The binder in this lesson covers one face of a small repeat protein, a surface built mostly from neighbouring strands and the loops beside them, with a short piece of helix at one edge. The middle of that face is greasy, with phenylalanine and leucine side chains exposed. Around it lie serine, asparagine and acidic residues, and an arginine. A good partner must therefore offer nonpolar side chains to the centre and well-placed polar or charged ones to the rim.

The target is a leucine-rich repeat domain-containing protein from Chamaesiphon polymorphus; the sequence used may be one domain of it. Such repeats typically stack side by side, each adding a strand to a shared sheet.

Target sequence: MINLTFLSLSENQIVEIEPLAGLDKLTFLGLRKNRIGNIKPLARLSNLVNLDLEGNSFAKQPCPLVPENICSF

The binder is a nanobody, a single antibody domain that makes contact mainly through three loops, CDR1, CDR2 and CDR3.

Starting binder sequence: QVQLQESGGGLVQAGGSLRLSCATSTHTLSLYQMAWFRQAPGKEREFVAVLDGGTGSTDYANSVKNRFTISRDNAKNTVYLQMNSLKPEDTAVYYCAALRVSFTSGTIPYTLNWGQGTQVTVSS

A model of the two together, with the target as the first chain:
């Protein structure tokens, strides 16, 4: 059952985020200050209005969601 | 299950301020992610703000960023939403939510509890 509407996992040294790809009811997802390199698994989370990715030291990647201002890098 | 009681709603003119309170039954807010959501008539409940009780980190919906501040008082087991520069579009019932999440073996067990809401009405 995946009815979560908000989730923060900030500051957790997370690298792999594929397990989050099915949480399609999320409107907020916080992933600040982790070790994430690939954000494509989040592309199907179409209900997100706020995706916080600050502090992950990405190489440049486009936001996997539209509009792009959903993502904060 | 943690119980939540919102208060502090009311009628205010545009440009004004209100402070919402969410009294909680837990003695350990640090175990919870606390959030505010709001619901205008005929609309879905929408995210407003979140505070991670463990890290102290906060985040906001773009529509309220720099106008609203979520905070807590651990001694009173209470979470707040300070709302400044209010606009008519902020009119809604505001709900407090408490989320506790555990990671075990690749599952995400959780509990999510909601308050009953407090009405905020912003007039022009």
């Amino acid at each position: 059952m995946i009815n979560l509407t908000f989730l923060s996992l900030s500051e957790n040294q997370i690298v792999e985020i594929e397990p989050l790809a099915g949480l399609d009811k999320l409107t907020f997802l916080g992933l600040r200050k982790n070790r994430i390199g690939n954000i494509k698994p989040l592309a199907r989370l179409s209900n997100l209005v706020n995706l916080d990715l600050e502090g992950n030291s990405f190489a440049k990647q486009p936001c996997p969601l539209v509009p792009e201002n959903i993502c904060s890098f | 299950q943690v119980q939540l009681q919102e208060s502090g709603g009311g009628l205010v003119q545009a440009g004004g301020s209100l402070r919402l309170s969410c009294a909680t039954s837990t003695h350990t807010l640090s175990l919870y992610q606390m959030a505010w959501f709001r619901q205008a008539p005929g609309k879905e409940r929408e995210f407003v703000a979140v505070l991670d009780g463990g890290t102290g980190s906060t985040d906001y919906a773009n529509s309220v960023k720099n106008r609203f501040t979520i905070s807590r008082d651990n001694a009173k087991n209470t979470v707040y939403l300070q709302m400044n520069s209010l606009k008519p579009e902020d009119t809604a019932v505001y709900y407090c939510a408490a989320l506790r999440v555990s990671f075990t073996s690749g599952t995400i067990p959780y509990t999510l509890n909601w308050g009953q809401g407090t009405q905020v009405t912003v007039s022009s």

Residues are numbered sequentially along each chain, not by an antibody scheme. Every structure and every binding effect described here is computed; none has been measured.

In the starting model, L99 in the binder's CDR3 packs against target L4, F6 and L7, while binder A35, V50, A97 and L112 also touch target F6. At the rim, binder D59 forms a salt bridge with target R32, and the side chain of binder Q33 hydrogen-bonds to the backbone of target S8. This design is the first reference. Each variant is built on the current reference, and replaces it only if it is a better predicted binder.

## Variant 1: A35L and V101A

This variant enlarges one small nonpolar residue, A35 in CDR1, and trims another, V101 in CDR3. The modelled interface deteriorates greatly, and the reference stays as it is.

In the reference, binder A35 packs on target F6 and binder V101 packs on target L7. With both changes made, the model no longer settles on a pose that can be trusted, so there are no new contacts to read. Leucine is bulkier than alanine, and the space beside F6 may not admit it. The changes were made together, however, so the damage cannot be assigned to either one.

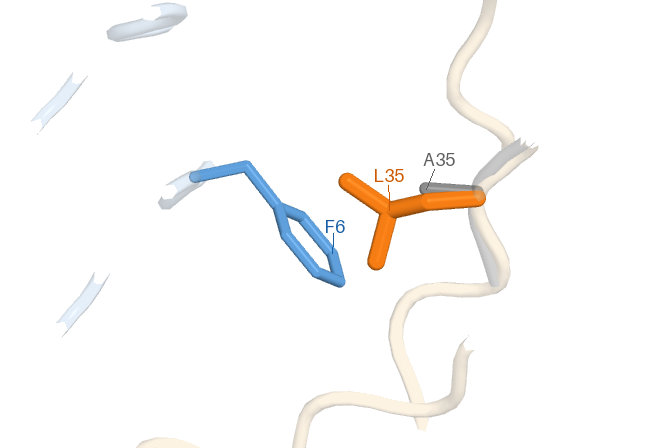
Binder A35L beside target F6, with the variant laid onto the earlier pose; the old side chain is gray, the new one orange and the target's residues blue. Only one of the repeated predictions is pictured each time, with dashes for its possible hydrogen bonds; only those that persist from model to model count as bonds in the text.

## Variant 2: D59N and Y110Q

Here D59, late in CDR2, becomes its uncharged relative asparagine, and Y110 in CDR3 gives up its aromatic ring for glutamine. The pair is computed to be strongly unfavorable, and the reference is kept.

Binder D59 has mixed surroundings. It packs on target F28 and D52 and pairs with the positive charge of target R32, but it also sits close to the like charge of target D52. Binder Y110 packs on target L4. The variant yields no reliable pose. Asparagine is nearly the same size as aspartate but cannot form a salt bridge, so losing the attraction to R32 may matter more than easing the repulsion from D52. The change at 110 could also contribute.

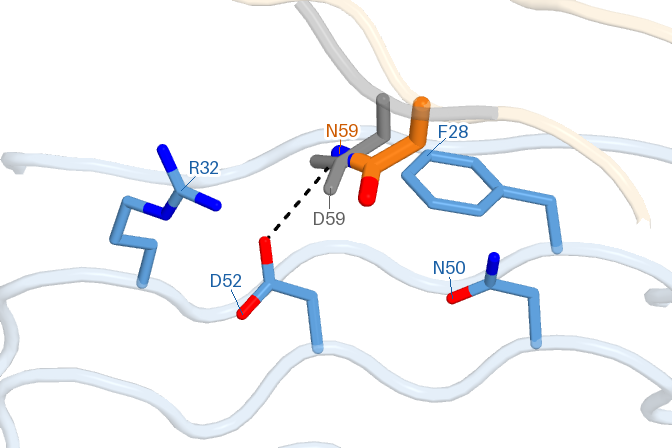
Binder D59N, with target F28, R32, N50 and D52.

## Variant 3: D52V

D52, also in CDR2, changes from a charged residue to a nonpolar one, valine. Predicted affinity is essentially unchanged, and the reference carries on.

Binder D52 hydrogen-bonds to target S8. Valine's side chain cannot do so, and in the model it makes only marginal contact with that serine. Since the prediction hardly moves, this hydrogen bond probably contributes little to the modelled binding.

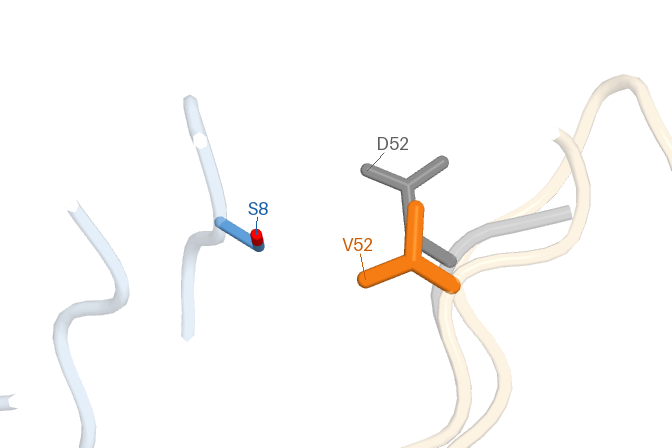
Binder D52V, with target S8.

## Variant 4: T55N and P109S

This variant pairs T55N in CDR2 with P109S in CDR3. It is a better predicted binder, and it becomes the new reference.

Binder T55 only packs on target E11. In its place, the N55 side chain hydrogen-bonds to the backbone of target S10 and E11. Asparagine's amide is well suited to bonding with exposed backbone, which may account for part of the gain. Position 109 has no steady contact with the target before or after.

Other contacts rearrange too. Binder V50 now also packs on target S8, the backbone of binder T58 hydrogen-bonds to target R32, and binder D59 takes up a hydrogen bond to S8 as binder D52 loses its own. The backbone bond from binder Y60 to target N50 disappears. Because the changes came together, the share owed to each remains open.

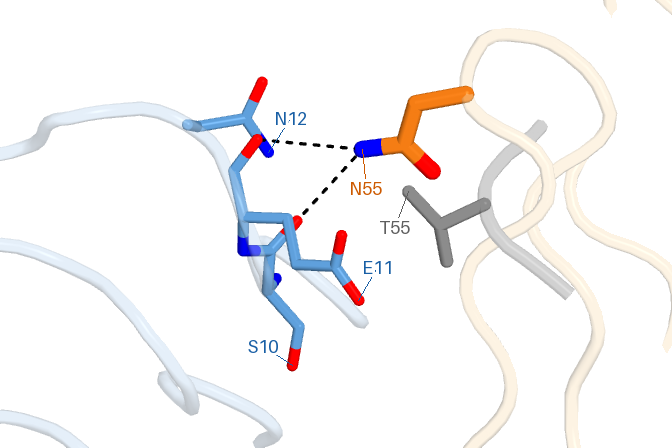
Binder T55N, with target S10, E11 and N12.

## Variant 5: I108W

One change is made in CDR3: I108, a medium-sized nonpolar residue, becomes tryptophan, the largest side chain available. Predicted affinity increases, and this variant takes over as the reference.

Binder I108 packs on target L23. W108 keeps that contact and extends to target L7, P19 and L20, while its side chain also hydrogen-bonds to the backbone of P19. Nearby, binder F103 now packs on P19. A broad aromatic side chain that can also form a hydrogen bond suits this largely nonpolar edge, and since this is a single change, the predicted gain belongs to it.

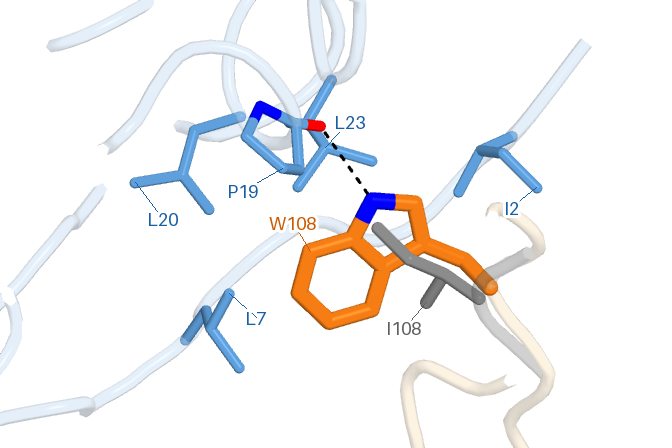
Binder I108W, with target I2, L7, P19, L20 and L23.

## Variant 6: Y110G

Y110, near the end of CDR3, is cut back to glycine, which has no side chain beyond a hydrogen. The modelled interface comes out about level with the reference, which is retained.

In the current reference, binder Y110 packs on target N3 and L4, and its side chain hydrogen-bonds to the backbone of N3. G110 is left with only a slight contact with target I2. Binder V101 moves its packing from target L7 to L4, and binder W108 no longer packs on P19. The shift of V101 onto L4 may make up for some of what the tyrosine gave, but the contacts alone do not show why the loss costs so little.

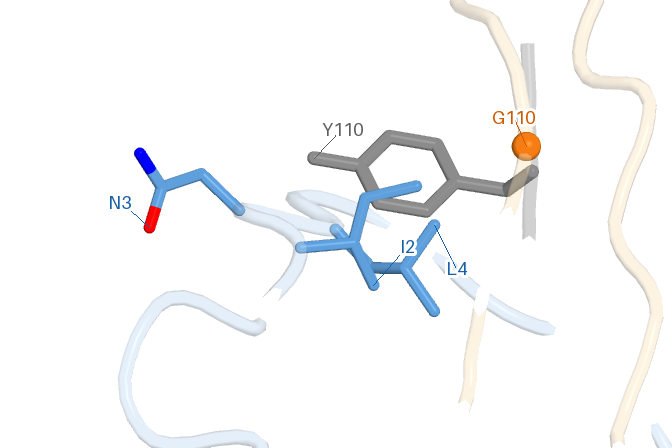
Binder Y110G, with target I2, N3 and L4.

## Variant 7: V50S and D59Y

Both changes fall in CDR2: V50 becomes small, polar serine, and D59 becomes tyrosine, large and uncharged. The combination is expected to hurt badly, and the reference does not change.

Binder V50 packs on target F6, S8 and F28, at the nonpolar centre of the face. Binder D59 now hydrogen-bonds to target S8 and S10, packs on F28 and holds the salt bridge with R32. The variant gives no dependable pose. Tyrosine has no negative charge to offer R32, which is a likely part of the problem, but serine's poorer match to the phenylalanines may be another.

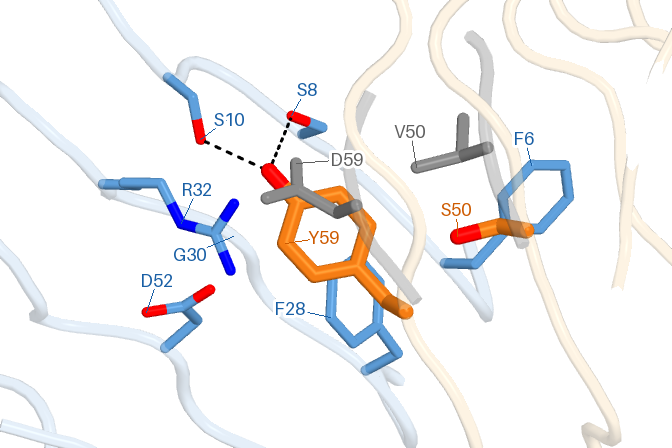
Binder V50S and D59Y, with target F6, S8, S10, F28, G30, R32 and D52.

## Variant 8: D59W

Now D59 is changed alone, to tryptophan. The result is a much poorer predicted binder, and the reference stands.

This time the model does show contacts. Binder W59 packs on target F28 and D52 and hydrogen-bonds to D52. What it lacks is the salt bridge with R32 and the hydrogen bonds to S8 and S10. Binder N55 also loses its bonds to the backbone of S10 and E11. New contacts appear elsewhere, including binder W108 on target M1, yet they do not compensate. The likely lesson is that more surface contact at 59 is no substitute for a negative charge facing R32.

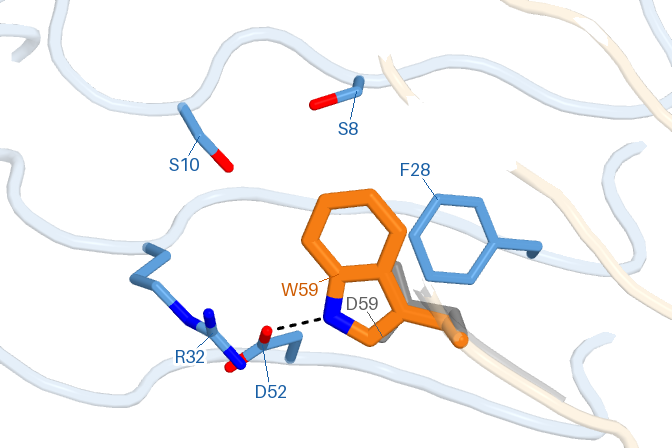
Binder D59W, with target S8, S10, F28, R32 and D52; the old binder is laid onto the new pose.

## Variant 9: A97G

A97, at the start of CDR3, loses its methyl group and becomes glycine. This makes next to no difference to predicted affinity, and the reference remains in place.

Binder A97 packs on target F6, and G97 has no steady contact with the target. Binder W114, however, now packs on F6. A methyl group is small, and F6 has other nonpolar binder residues around it, so its loss is probably easy to absorb.

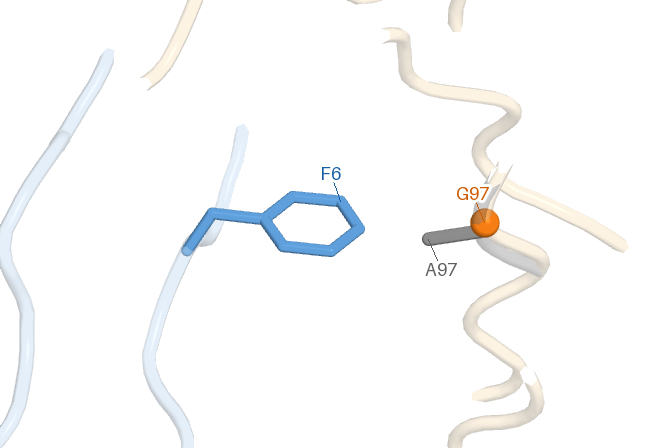
Binder A97G, with target F6.

## Variant 10: T58L and F103E

T58 in CDR2 becomes nonpolar leucine, while F103 in CDR3 trades its aromatic ring for the negative charge of glutamate. Together the changes are computed to be highly unfavorable, and the reference is unchanged.

Position 58 hydrogen-bonds to target R32 through the binder's own backbone, and that bond survives the change of side chain. At 103 the contact is lost: F103 packs on target P19, and E103 touches nothing steadily. Binder V101 and W108 also stop packing on target L7. A charged side chain is a poor match for a nonpolar neighbour such as P19, which makes F103E the more suspect change, though the pair does not prove it.

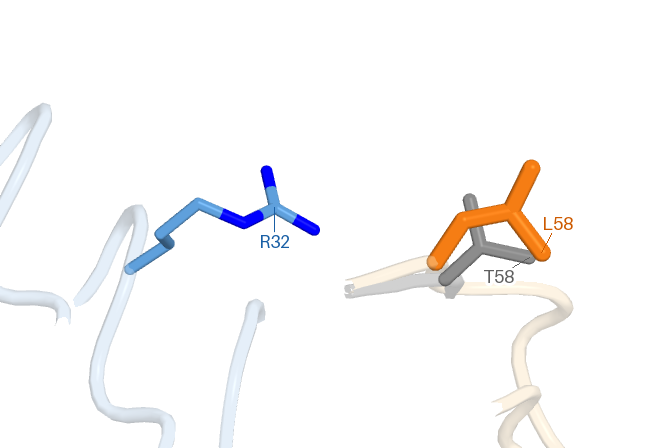
Binder T58L, with target R32.

## Variant 11: D59L

D59 is again changed alone, this time to leucine, which is close to aspartate in size but wholly nonpolar. The modelled interface deteriorates severely, and the reference holds.

No trustworthy pose emerges, so the new contacts cannot be described. Leucine could in principle pack on target F28, but it can neither pair with R32 nor hydrogen-bond to S8 and S10 through its side chain. The missing charge is again the simplest explanation.

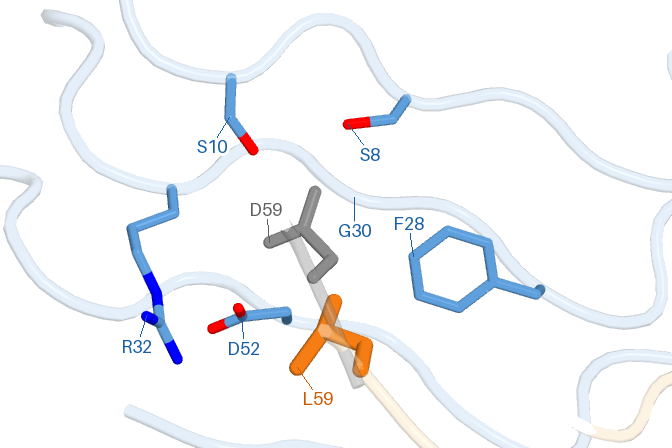
Binder D59L, with target S8, S10, F28, G30, R32 and D52.

## Variant 12: D59V

The same position now receives valine, smaller than leucine and equally nonpolar. Predicted affinity decreases sharply, so the reference is kept.

Here a pose is available. Binder V59 still packs on target F28, but the salt bridge with R32 and the hydrogen bonds to S8 and S10 are gone. Binder N55 again loses its bonds to the backbone of S10 and E11, though it packs on E11. Contact with F28 therefore appears insufficient at this position without the charge.

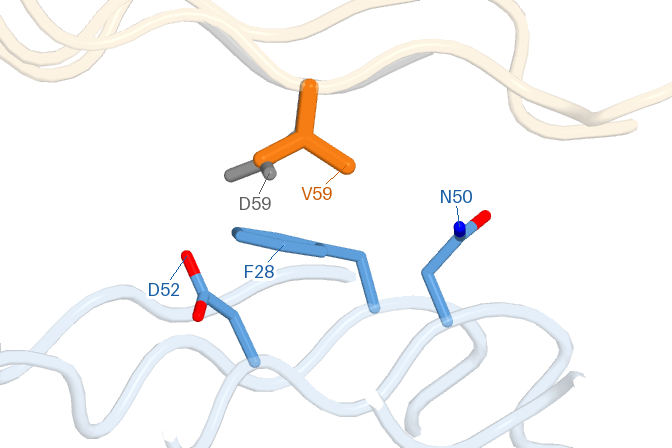
Binder D59V, with target F28, N50 and D52; the old binder is laid onto the new pose.

## Variant 13: Y110F

Y110 in CDR3 becomes phenylalanine, which keeps the ring and drops only the hydroxyl group. It is a far poorer predicted binder, and the reference persists.

Binder F110 packs on target L4 and L23 but no longer on N3, and the hydrogen bond to the backbone of N3 is lost. That bond cannot be the whole story, because glycine at 110 loses it as well and comes out level. The contacts leave the difference between the two unexplained.

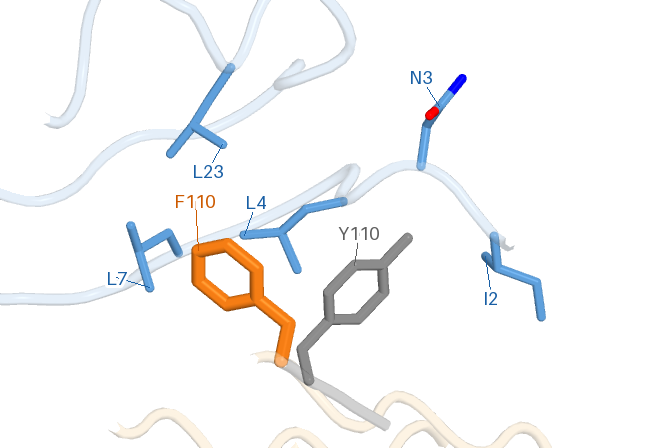
Binder Y110F, with target I2, N3, L4, L7 and L23.

## Variant 14: L99I

L99, in the middle of the CDR3 contact, becomes isoleucine, an isomer with the same atoms but a branch closer to the backbone. The change is expected to hurt a great deal, and the reference stays.

Binder L99 packs on target L4, F6 and L7, whereas I99 reaches only F6. The loss spreads: binder A35 no longer packs on F6, and binder V50 lets go of S8 and F28. Since size and polarity are almost unchanged, the shape of the side chain is the probable cause.

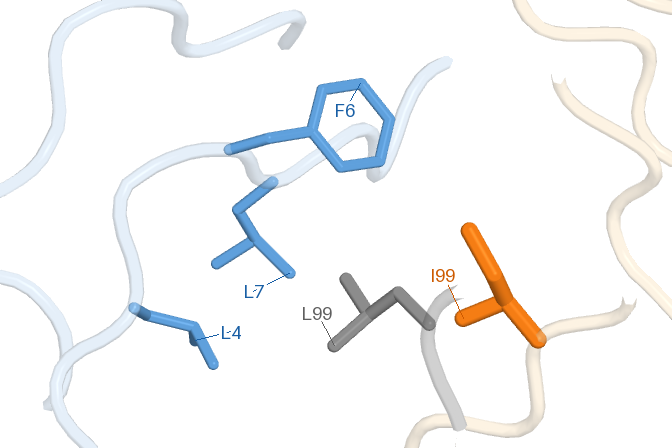
Binder L99I, with target L4, F6 and L7.

## Variant 15: N55Q and S57F

Two CDR2 residues change: N55 gains length as glutamine, and small S57 becomes bulky, aromatic phenylalanine. The modelled interface deteriorates, and the reference is not replaced.

Binder Q55 hydrogen-bonds to target E11 and packs on it, but the bonds to the backbone of S10 and E11 are gone. Binder F57 packs on target S10, E11, R32 and K33, where S57 touches only E11. The whole pose shifts, and binder D59 loses its hydrogen bond to S8. A large nonpolar ring among polar and charged residues is a doubtful match, but the two changes cannot be separated.

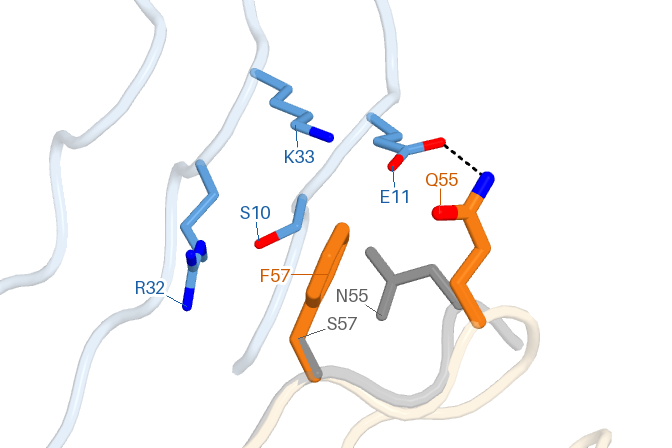
Binder N55Q and S57F, with target S10, E11, R32 and K33; the old binder is laid onto the new pose.

## Variant 16: G53P and S109P

Proline goes into two loops, replacing G53 in CDR2 and S109 in CDR3; the second change restores the residue of the starting design. This is a poorer predicted binder, and the reference is left as it was.

Neither position touches the target steadily before or after. Even so, binder N55 loses its hydrogen bonds to the backbone of S10 and E11, and binder V50 stops packing on S8. Proline is rigid and glycine flexible, so the loop carrying N55 may be disturbed, but the contacts cannot confirm this or rule out a part for S109P.

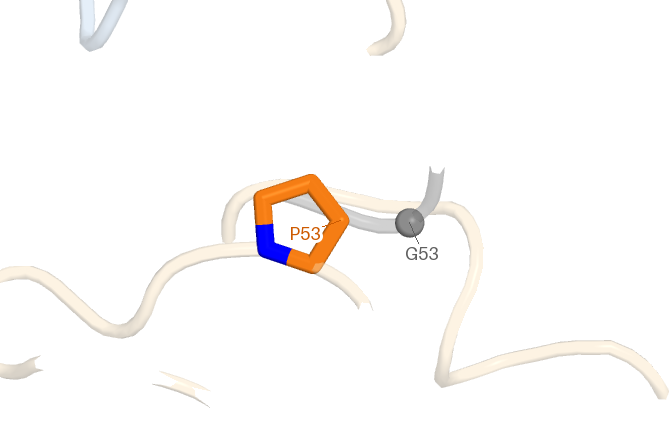
Binder G53P, where no target residue is close enough to be drawn.

## The best design and what the target wants

The best design is the variant made by I108W, which also carries T55N and P109S. It is a far better predicted binder than the starting design, and its modelled pose is a confident one.

Final binder sequence: QVQLQESGGGLVQAGGSLRLSCATSTHTLSLYQMAWFRQAPGKEREFVAVLDGGNGSTDYANSVKNRFTISRDNAKNTVYLQMNSLKPEDTAVYYCAALRVSFTSGTWSYTLNWGQGTQVTVSS

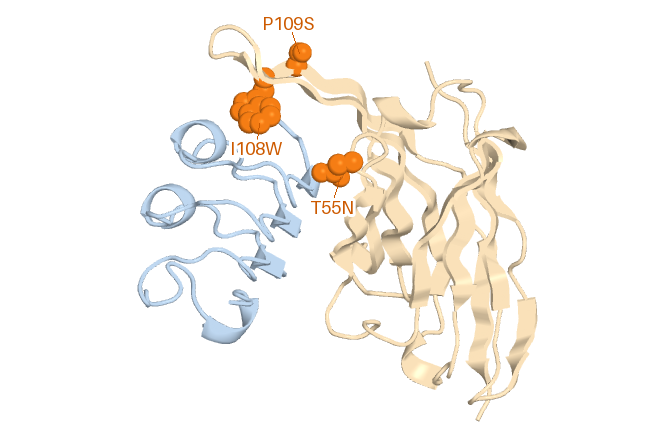
The whole final complex, with the target pale blue, the binder pale orange and the side chains that differ from the start shown as orange spheres.

The predictions favor a nonpolar core with precise polar contacts around it. At the core, binder position 99 wants leucine, since even isoleucine is predicted to cost a great deal. V50 sits against target F6 and F28 and is best left nonpolar, although serine was tried there only alongside a change at 59. A35 and V101 also look worth keeping, with the same reservation. A97 is less demanding, as glycine serves about as well.

At the edge near target P19, L20 and L23, position 108 favors a large aromatic residue, and tryptophan is the clearest single gain. F103 supports it on P19, and a negative charge there is best avoided, though that too was tested only in a pair.

On the polar side, position 59 calls for aspartate. Asparagine, tyrosine, tryptophan, leucine and valine all fare far worse in the predictions, the first two in company with other changes, and none of them can supply the negative charge that faces target R32. Position 55 favors asparagine, whose side chain reaches the backbone of S10 and E11, although both threonine and glutamine were compared with it only in pairs. The hydrogen bond of binder D52, by contrast, appeared dispensable in the starting design.

Position 110 calls for caution: tyrosine and glycine come out level, phenylalanine far worse, and the contacts do not say why. The predictions also advise against putting prolines at 53 and 109 together, and against a bulky aromatic at 57 combined with glutamine at 55. Residues that never touch the target may still matter through the loops they hold in place.